User: The target is a thioesterase domain-containing protein from an unclassified Sphingopyxis. Its site combines an exposed strand edge, whose backbone needs hydrogen-bond partners, with greasy side chains interspersed with polar ones. How can a 64-residue minibinder cover such a surface without stranding polar groups away from water?

Target sequence: MTSRPEMLNRVTPWSGALALEFLTISSDCAVMRLPWRDDLAAFEDAMLLASGAIATLIDQACGMAVMARFDRQVVISTLNLKIDHVRPAATASSVTVEARCYHMTRNIAFVRADVWDTDPGALVAAAQGSFAFRRHPSP

Starting binder: MNKYKVLFIDEDGRIRLLQRFEVKKKLYPALMVTPNGYVLFVPDDEPYEEGMTVDIDEVYSYFN

Folding the sequences together gives this model.
């Protein structure tokens, strides 16, 4: 049995501790999951799988939904993201986001997302927002 | 199946691996600019790995 370095499980607030999982990616939609992590309880109330973590999940899923619309490499950035935190996720539960890029202009992509824990019909959070992107020339 | 990885790059250029995954759909590299750093999405065979430090300007040039 080998000991693990403390650094392998080092807890940084949200950016380094999250292990986001991509479940599906289609032409305008991304479904991702944030698995529950035991080390999150060491920082916060275990009931708080934590508005910051959910916000990060939403931002990344929406970004992936935008990126999935392109058939070449792209640079994007979040312009705005409004999140309604409907209810706390269940204790020690993974959460799932479904994000969709539903409209694009020349320079801006528009997204929406729903977050749930066990039942897609019972939202944990919902969001709308927009991303800037560099427009790619046609071949 | 196509293999990809998602990396976070902090403001000092330090890389953390967020996820590796496989999908049937061909996806293209992307850089997402966030207030706290960058999220880099690339094929799994790209040389970016956990614990490396990179120059973000060189990462941007990948996308030019």
């Amino acid at each position: 049995m080998t000991s693990r370095p403390e650094m392998l499980n080092r807890v940084t607030p949200w950016s380094g501790a999250l292990a986001l999982e991509f479940l599906t990616i289609s032409s305008d939609c991304a479904v991702m999951r944030l698995p529950w992590r035991d080390d999150l309880a060491a920082f916060e109330d275990a009931m708080l799988l934590a508005s910051g973590a959910i916000a990060t999940l939403i931002d990344q899923a929406c970004g992936m939904a935008v990126m999935a619309r392109f058939d070449r490499q792209v640079v994007i950035s979040t312009l705005n993201l409004k999140i309604d935190h409907v209810r706390p996720a269940a204790t020690a539960s993974s959460v799932t986001v479904e994000a969709r890029c539903y409209h694009m202009t020349r320079n801006i992509a528009f997204v929406r997302a729903d977050v749930w824990d066990t039942d897609p019909g019972a939202l944990v959070a919902a969001a709308q927002g927009s991303f800037a992107f560099r427009r790619h020339p046609s071949p | 199946m196509n293999k990809y990885k998602v990396l976070f790059i902090d403001e000092d250029g330090r890389i953390r691996l967020l996820q590796r995954f496989e999908v049937k759909k061909k996806l293209y590299p992307a850089l997402m600019v966030t207030p706290n750093g960058y999220v880099l999405f690339v094929p799994d065979d790209e040389p970016y790995e956990e614990g490396m430090t990179v120059d973000i300007d060189e990462v941007y040039s990948y996308f030019n």

Model: The structures and binding effects I describe are all predicted, not measured. Initially, the binder's third strand pairs with that edge, its Leu31 and Val33 making backbone hydrogen bonds along target Val74 and Ile76. Each round alters the parent sequence, meaning the best design so far.

User: Does a variant with Y28K, M32F and V33Q outperform the starting design?

Model: Binder Tyr28 rests against target Asp71 and Arg72, while binder Met32 and Val33 lie along target Ile76 and Ser77. The variant is predicted to underperform by a wide margin. It has no reliable docked arrangement, so new contacts cannot be read and no single substitution can be blamed.

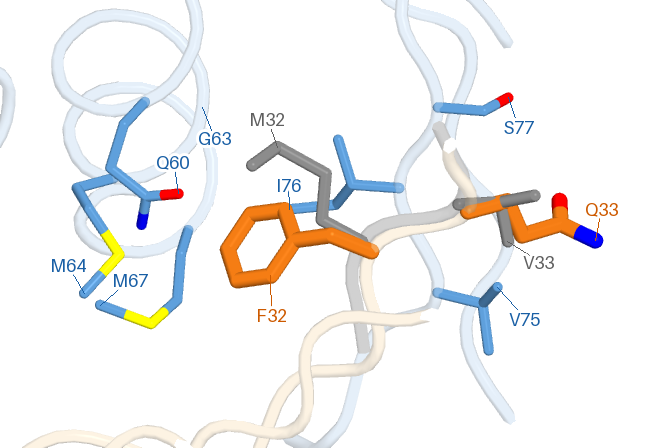
M32F and V33Q near target Met64, Ile76 and Ser77, with old side chains gray, new ones orange and target residues blue. These views use one predicted model apiece and draw its polar contacts as dashes; the text goes by what most predictions agree on, which may be fewer bonds.

User: How would you characterise the impact of K25G, M32F and N64D on the bound state?

Model: Binder Lys25 touches target Ser26, binder Met32 meets target Ile76, and binder Asn64 grazes target Gln73. The modelled bound state is greatly destabilised, and the binder's placement is uncertain. Both rounds share M32F, suggesting that a rigid ring fits poorly where flexible methionine sat, though neither isolates it.

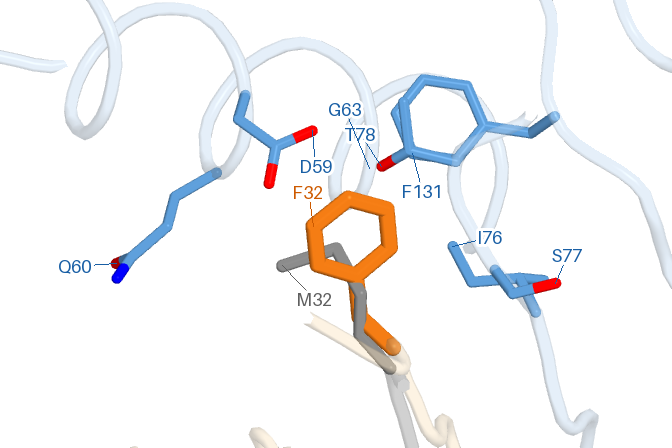
M32F near target Gln60, Ile76 and Phe131, with the variant overlaid on the parent's pose.

User: Is L31V favourable or unfavourable for binding?

Model: Binder Leu31 bonds to the target's strand edge and leans on its Val75. The substitution is predicted to be unfavourable. Valine keeps those contacts, but binder Val33 loses target Ser77. The shorter, beta-branched side chain may subtly change how the strands fit.

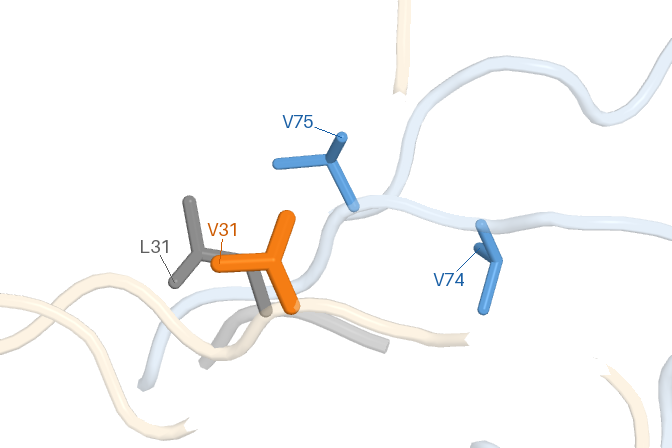
L31V beside target Val74 and Val75.

User: Does F41L outperform the parent sequence?

Model: Binder Phe41, on the fourth strand, contacts target Met64. Yes, the variant is predicted to bind better, and it becomes the parent sequence. Leucine meets target Met67 instead, and binder Lys25 gains a hydrogen bond to the backbone of target Ala68, although binder Gln19 loses its bond to target Phe22. Leucine may settle more easily against this helix.

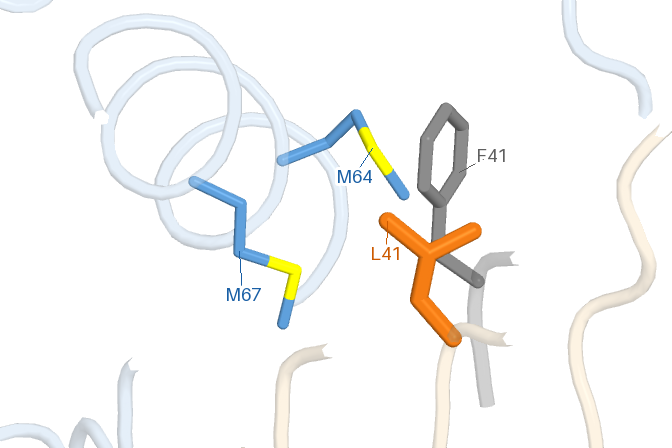
F41L beside target Met64 and Met67.

User: What does Q19V do to the bound state?

Model: Binder Gln19, on the second strand, now simply rests on target Phe22. The computed bound state is essentially unaltered, so glutamine stays. Valine touches target Leu20 as well as Phe22, but perhaps buries too little extra surface to matter.

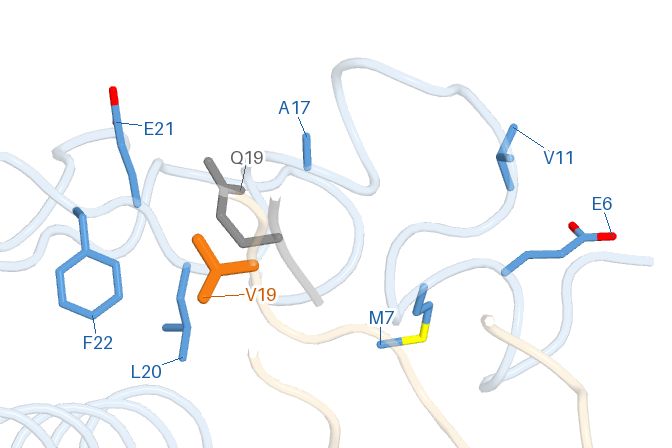
Q19V near target Leu20, Glu21 and Phe22.

User: State whether L41Y is favourable or unfavourable.

Model: Binder Leu41 sits against target Met67. The prediction is favourable, and Tyr41 is carried forward. The binder shifts, with the ring spanning target Met64 and Met67 and a hydrogen bond reaching target Gln60. Since phenylalanine did worse than leucine, the advantage probably depends on the hydroxyl finding a polar partner.

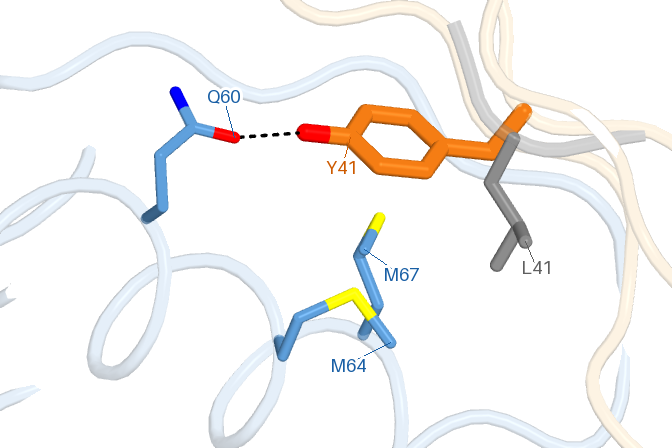
L41Y with target Gln60, Met64 and Met67.

User: Does Y28F bind better than the parent sequence?

Model: Binder Tyr28, in a loop, lies against target Asp71 and Arg72. No, the two are predicted to perform alike, and the substitution is not kept. Phenylalanine has the same neighbours, suggesting that this hydroxyl contributes little.

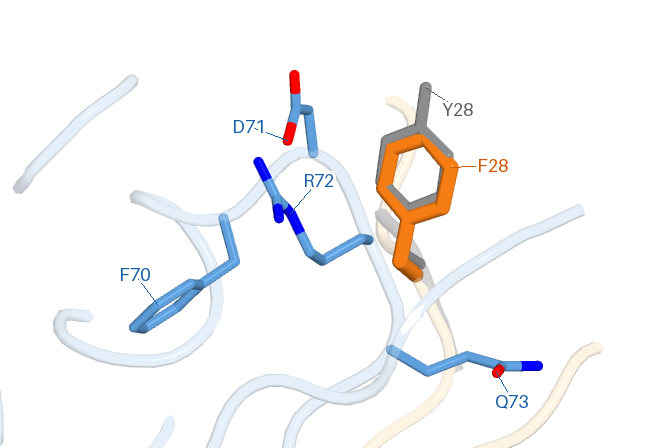
Y28F beside target Asp71 and Arg72.

User: How do K25R, A30S and F63L affect the bound state?

Model: Binder Lys25 touches target Ile25 through Ser27 and Ala68, binder Ala30 meets target Met67, and binder Phe63 covers target Gln73 through Val75. Predicted stability is about the same, so the parent sequence stands. Arginine bonds to the backbone of target Ser26 and Ala68, and serine adds contact with target Val74. However, leucine retains only target Gln73, and binder Pro29 loses its backbone bond to target Val74. Gains and losses may cancel.

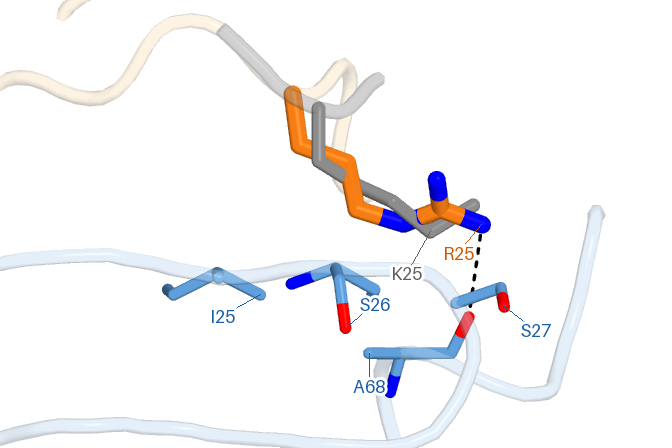
K25R near target Ile25, Ser26, Ser27 and Ala68.

User: Are R16K, Q19Y and Y28F together favourable or unfavourable?

Model: Binder Arg16 has no lasting partner, binder Gln19 bonds to the backbone of target Leu20 and touches Phe22, and binder Tyr28 meets target Asp71 and Arg72. The combination is predicted to be favourable, and all three enter the parent sequence. In a shifted pose, lysine reaches target Trp14, phenylalanine keeps the loop contacts, and tyrosine nestles among target Leu18, Leu20, Met32 and Met64. Binder Phe8 and Leu18 also gain target Met47. Broader hydrophobic burial is a plausible reason, though this round cannot apportion credit.

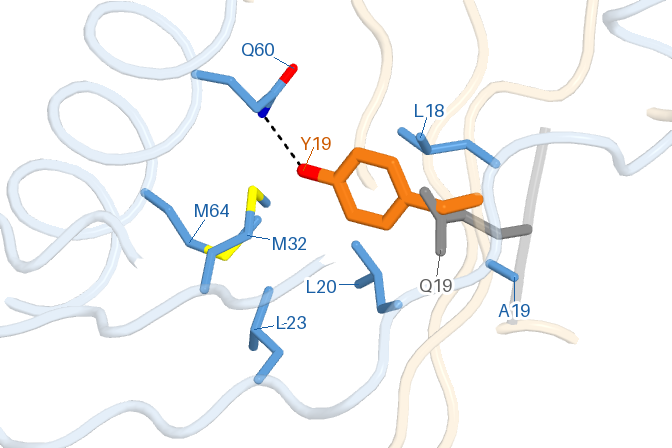
Q19Y among target Leu18, Leu20, Met32 and Met64.

User: Does a variant with Y19V, Y48F and Y60R outperform that design?

Model: Binder Tyr19 occupies that hydrophobic patch, binder Tyr48 has no regular target contact, and binder Tyr60 hydrogen-bonds to target Arg134. No, it is expected to underperform. Valine only brushes the patch, and neither of the other new residues engages the target. Lost packing or the lost hydrogen bond could be responsible.

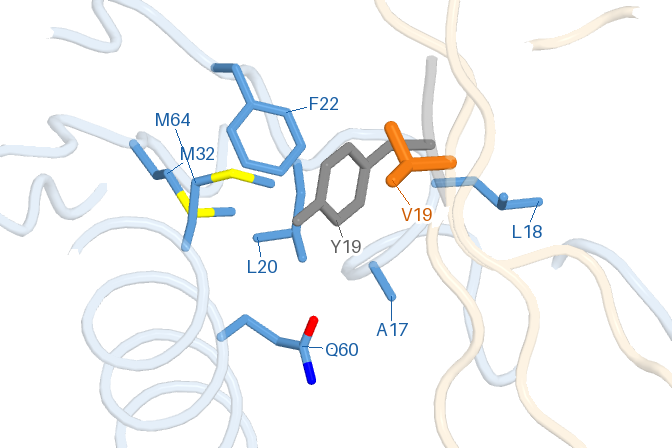
Y19V near target Leu18, Leu20 and Phe22.

User: What is the impact of L27K, L31A and Y60W on the bound state?

Model: Binder Leu27 contacts target Ile25, binder Leu31 pairs with the strand edge, and binder Tyr60 bonds to target Arg134. The bound state is predicted to be severely destabilised, with no trustworthy pose. Charging a greasy contact or trimming the pairing strand's side chain could each hurt, but the three effects are inseparable.

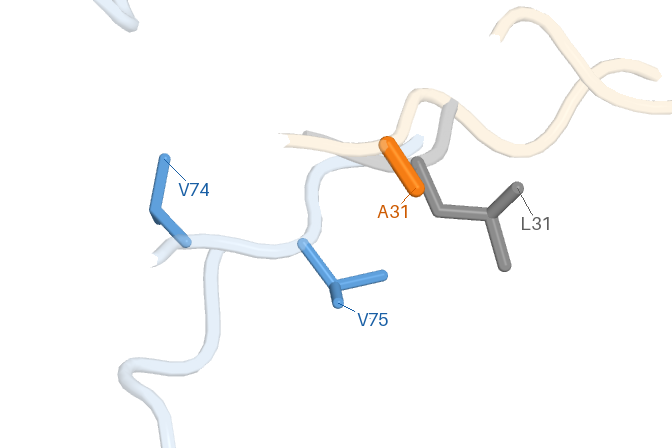
L31A beside target Val74 and Val75.

User: Is Y19V alone favourable or unfavourable?

Model: Binder Tyr19 contacts target Leu18, Leu20, Met32 and Met64. Its replacement is computed to be unfavourable. Valine reaches only target Phe22, and binder Phe8 and Leu18 let go of target Met47. Given that valine earlier matched glutamine, this suggests that the large ring matters, filling the patch and supporting the surrounding contacts.

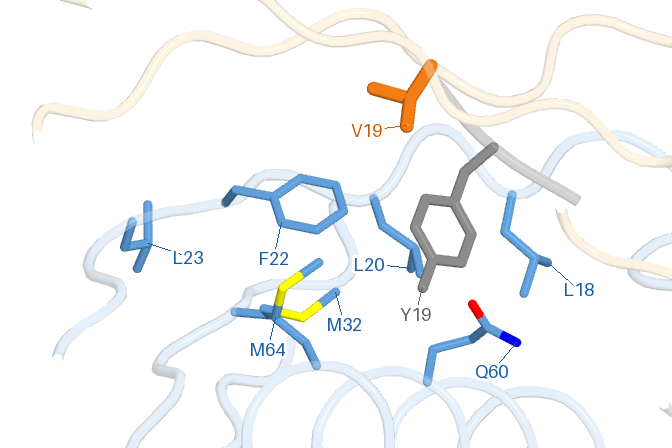
Y19V with target Leu20, Phe22, Met32 and Met64.

User: Does E11L outperform the parent sequence?

Model: Binder Glu11 sits in a loop without a persistent target partner. No, predicted binding is alike, and glutamate stays. Leucine finds no partner either, so its added hydrophobicity probably goes unused.

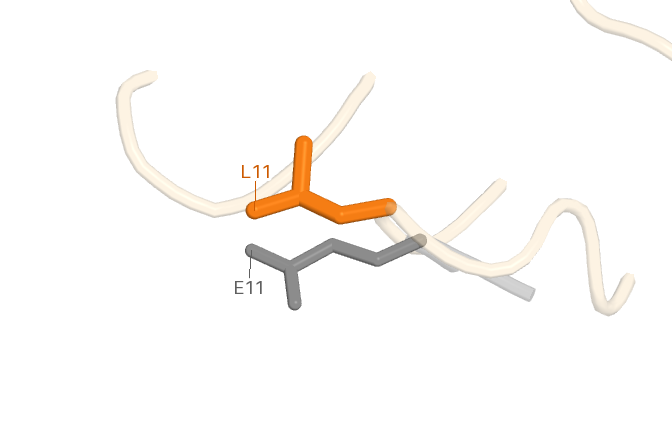
E11L, with no target residue close enough to draw.

User: How would you characterise the effect of L18I on the bound state?

Model: Binder Leu18, on the second strand, presses against target Met47. The modelled bound state is strongly destabilised. Isoleucine holds no stable contact, binder Phe8 also loses target Met47, and binder Tyr19 loses target Met32 and Met64. Moving the branch closer to the backbone apparently disturbs the whole cluster, even though side-chain size is unchanged.

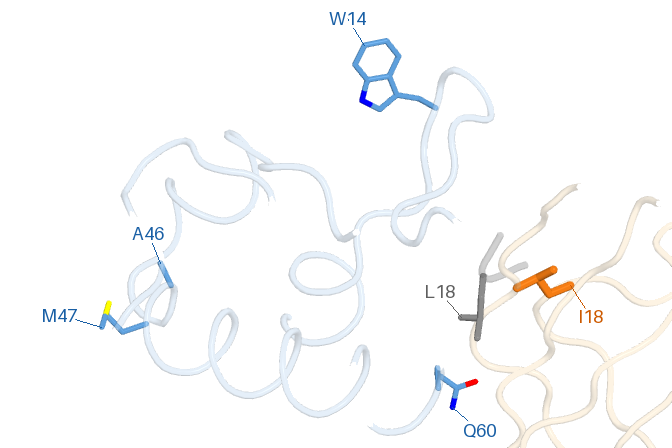
L18I near target Trp14, Ala46, Met47 and Gln60.

User: Would Y62F be favourable or unfavourable?

Model: Binder Tyr62, in the helix, makes a backbone hydrogen bond with target Gln73. The substitution looks neutral in the prediction and is not adopted. Phenylalanine preserves the bond, which evidently needs no hydroxyl.

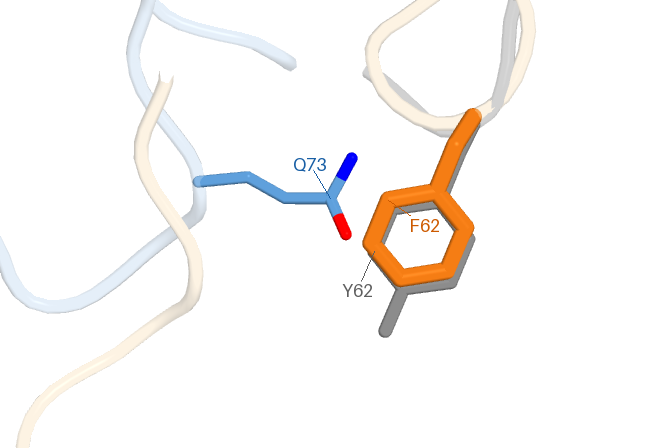
Y62F beside target Gln73.

User: Does combining Y19V, K24E and Y41L improve on the parent sequence?

Model: Binder Tyr19 fills the hydrophobic patch, binder Lys24 has no consistent partner, and binder Tyr41 engages target Gln60, Met64 and Met67. No, the variant is predicted to underperform. Valine touches target Leu20 and Phe22, glutamate stays unengaged, and leucine keeps the methionines without the hydrogen bond. Both tyrosine replacements probably contribute, judging by the single substitutions.

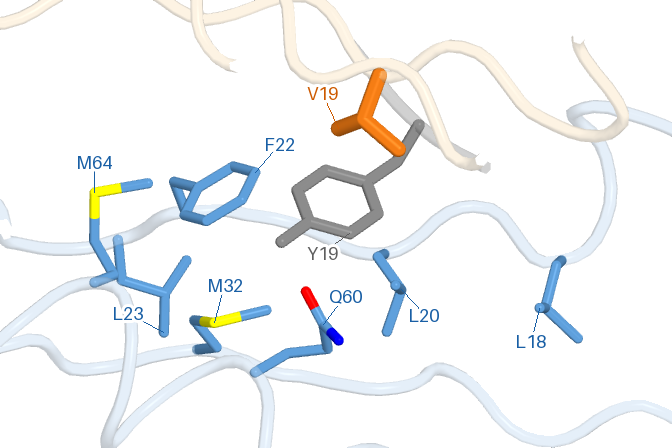
Y19V near target Leu20, Phe22 and Met64.

User: What happens to the bound state with K16R, L27N and F63H?

Model: Binder Lys16 rests on target Trp14, binder Leu27 on target Ile25, and binder Phe63 on target Gln73 and Val75. The computed bound state is heavily destabilised, leaving no dependable contacts to inspect. Making hydrophobic contact residues more polar is a possible cause, but no substitution is isolated.

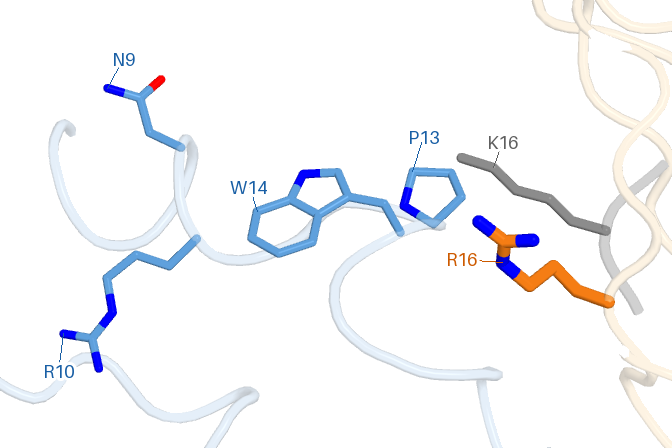
K16R near target Pro13 and Trp14.

User: State whether F21R, V23S and L31F together are favourable or unfavourable.

Model: Binder Phe21 touches target Leu23, Ile25 and Met64, binder Val23 also meets target Ile25, and binder Leu31 pairs with the strand edge. The prediction is strongly unfavourable, and the binding geometry is unresolved. Arginine and serine may be costly to bury against greasy residues, and phenylalanine could crowd the paired strands.

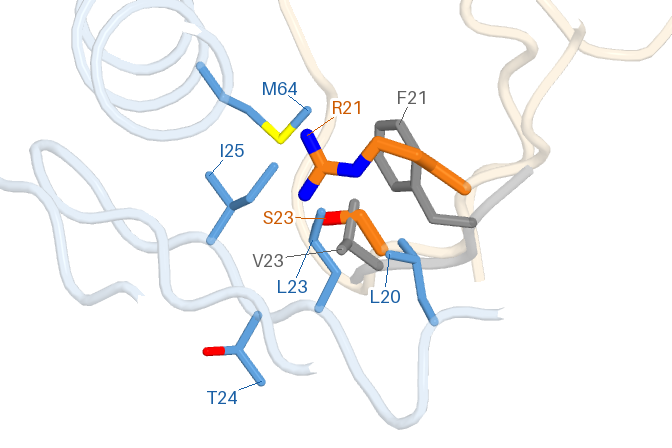
F21R and V23S near target Leu23, Ile25 and Met64, with the variant overlaid on the parent's pose.

User: Which design is best overall?

Model: The one carrying R16K, Q19Y, Y28F and F41Y, which is predicted to bind far better than the start and has a confidently modelled interface.

Its sequence: MNKYKVLFIDEDGRIKLLYRFEVKKKLFPALMVTPNGYVLYVPDDEPYEEGMTVDIDEVYSYFN

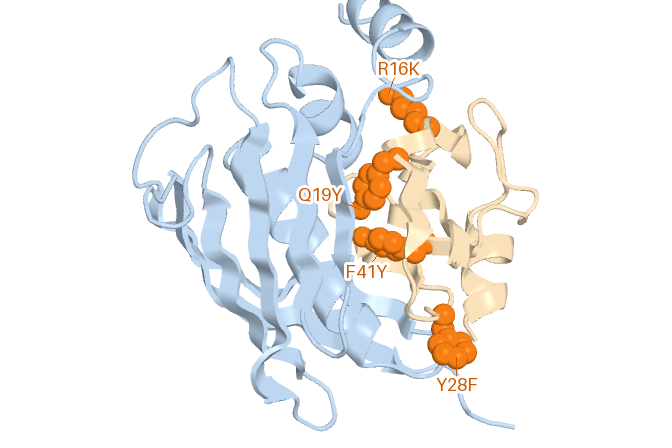
The whole final complex, with the target pale blue, the binder pale orange and side chains that differ from the start as orange spheres.

User: What does this target want from a binder?

Model: The predictions favour a paired strand flanked by well-fitted hydrophobic side chains. Binder Pro29, Leu31 and Val33 supply backbone bonds along target Val74 and Ile76. Binder position 19 prefers a large aromatic residue, tyrosine, against target Leu18, Leu20, Met32 and Met64. Position 41 also prefers tyrosine, which covers target Met64 and Met67 while bonding to Gln60. Binder position 18 is best served by leucine against target Met47.

They disfavour the beta-branched replacements tried at binder positions 18 and 31, and shrinking binder Tyr19 to valine. More tentatively, because the evidence comes from combined substitutions, they favour keeping binder positions 21, 23, 27 and 63 hydrophobic and avoiding phenylalanine at 32. The hydroxyls at binder positions 28 and 62 appear dispensable, and added hydrophobicity away from the interface, as at position 11, brings no predicted gain.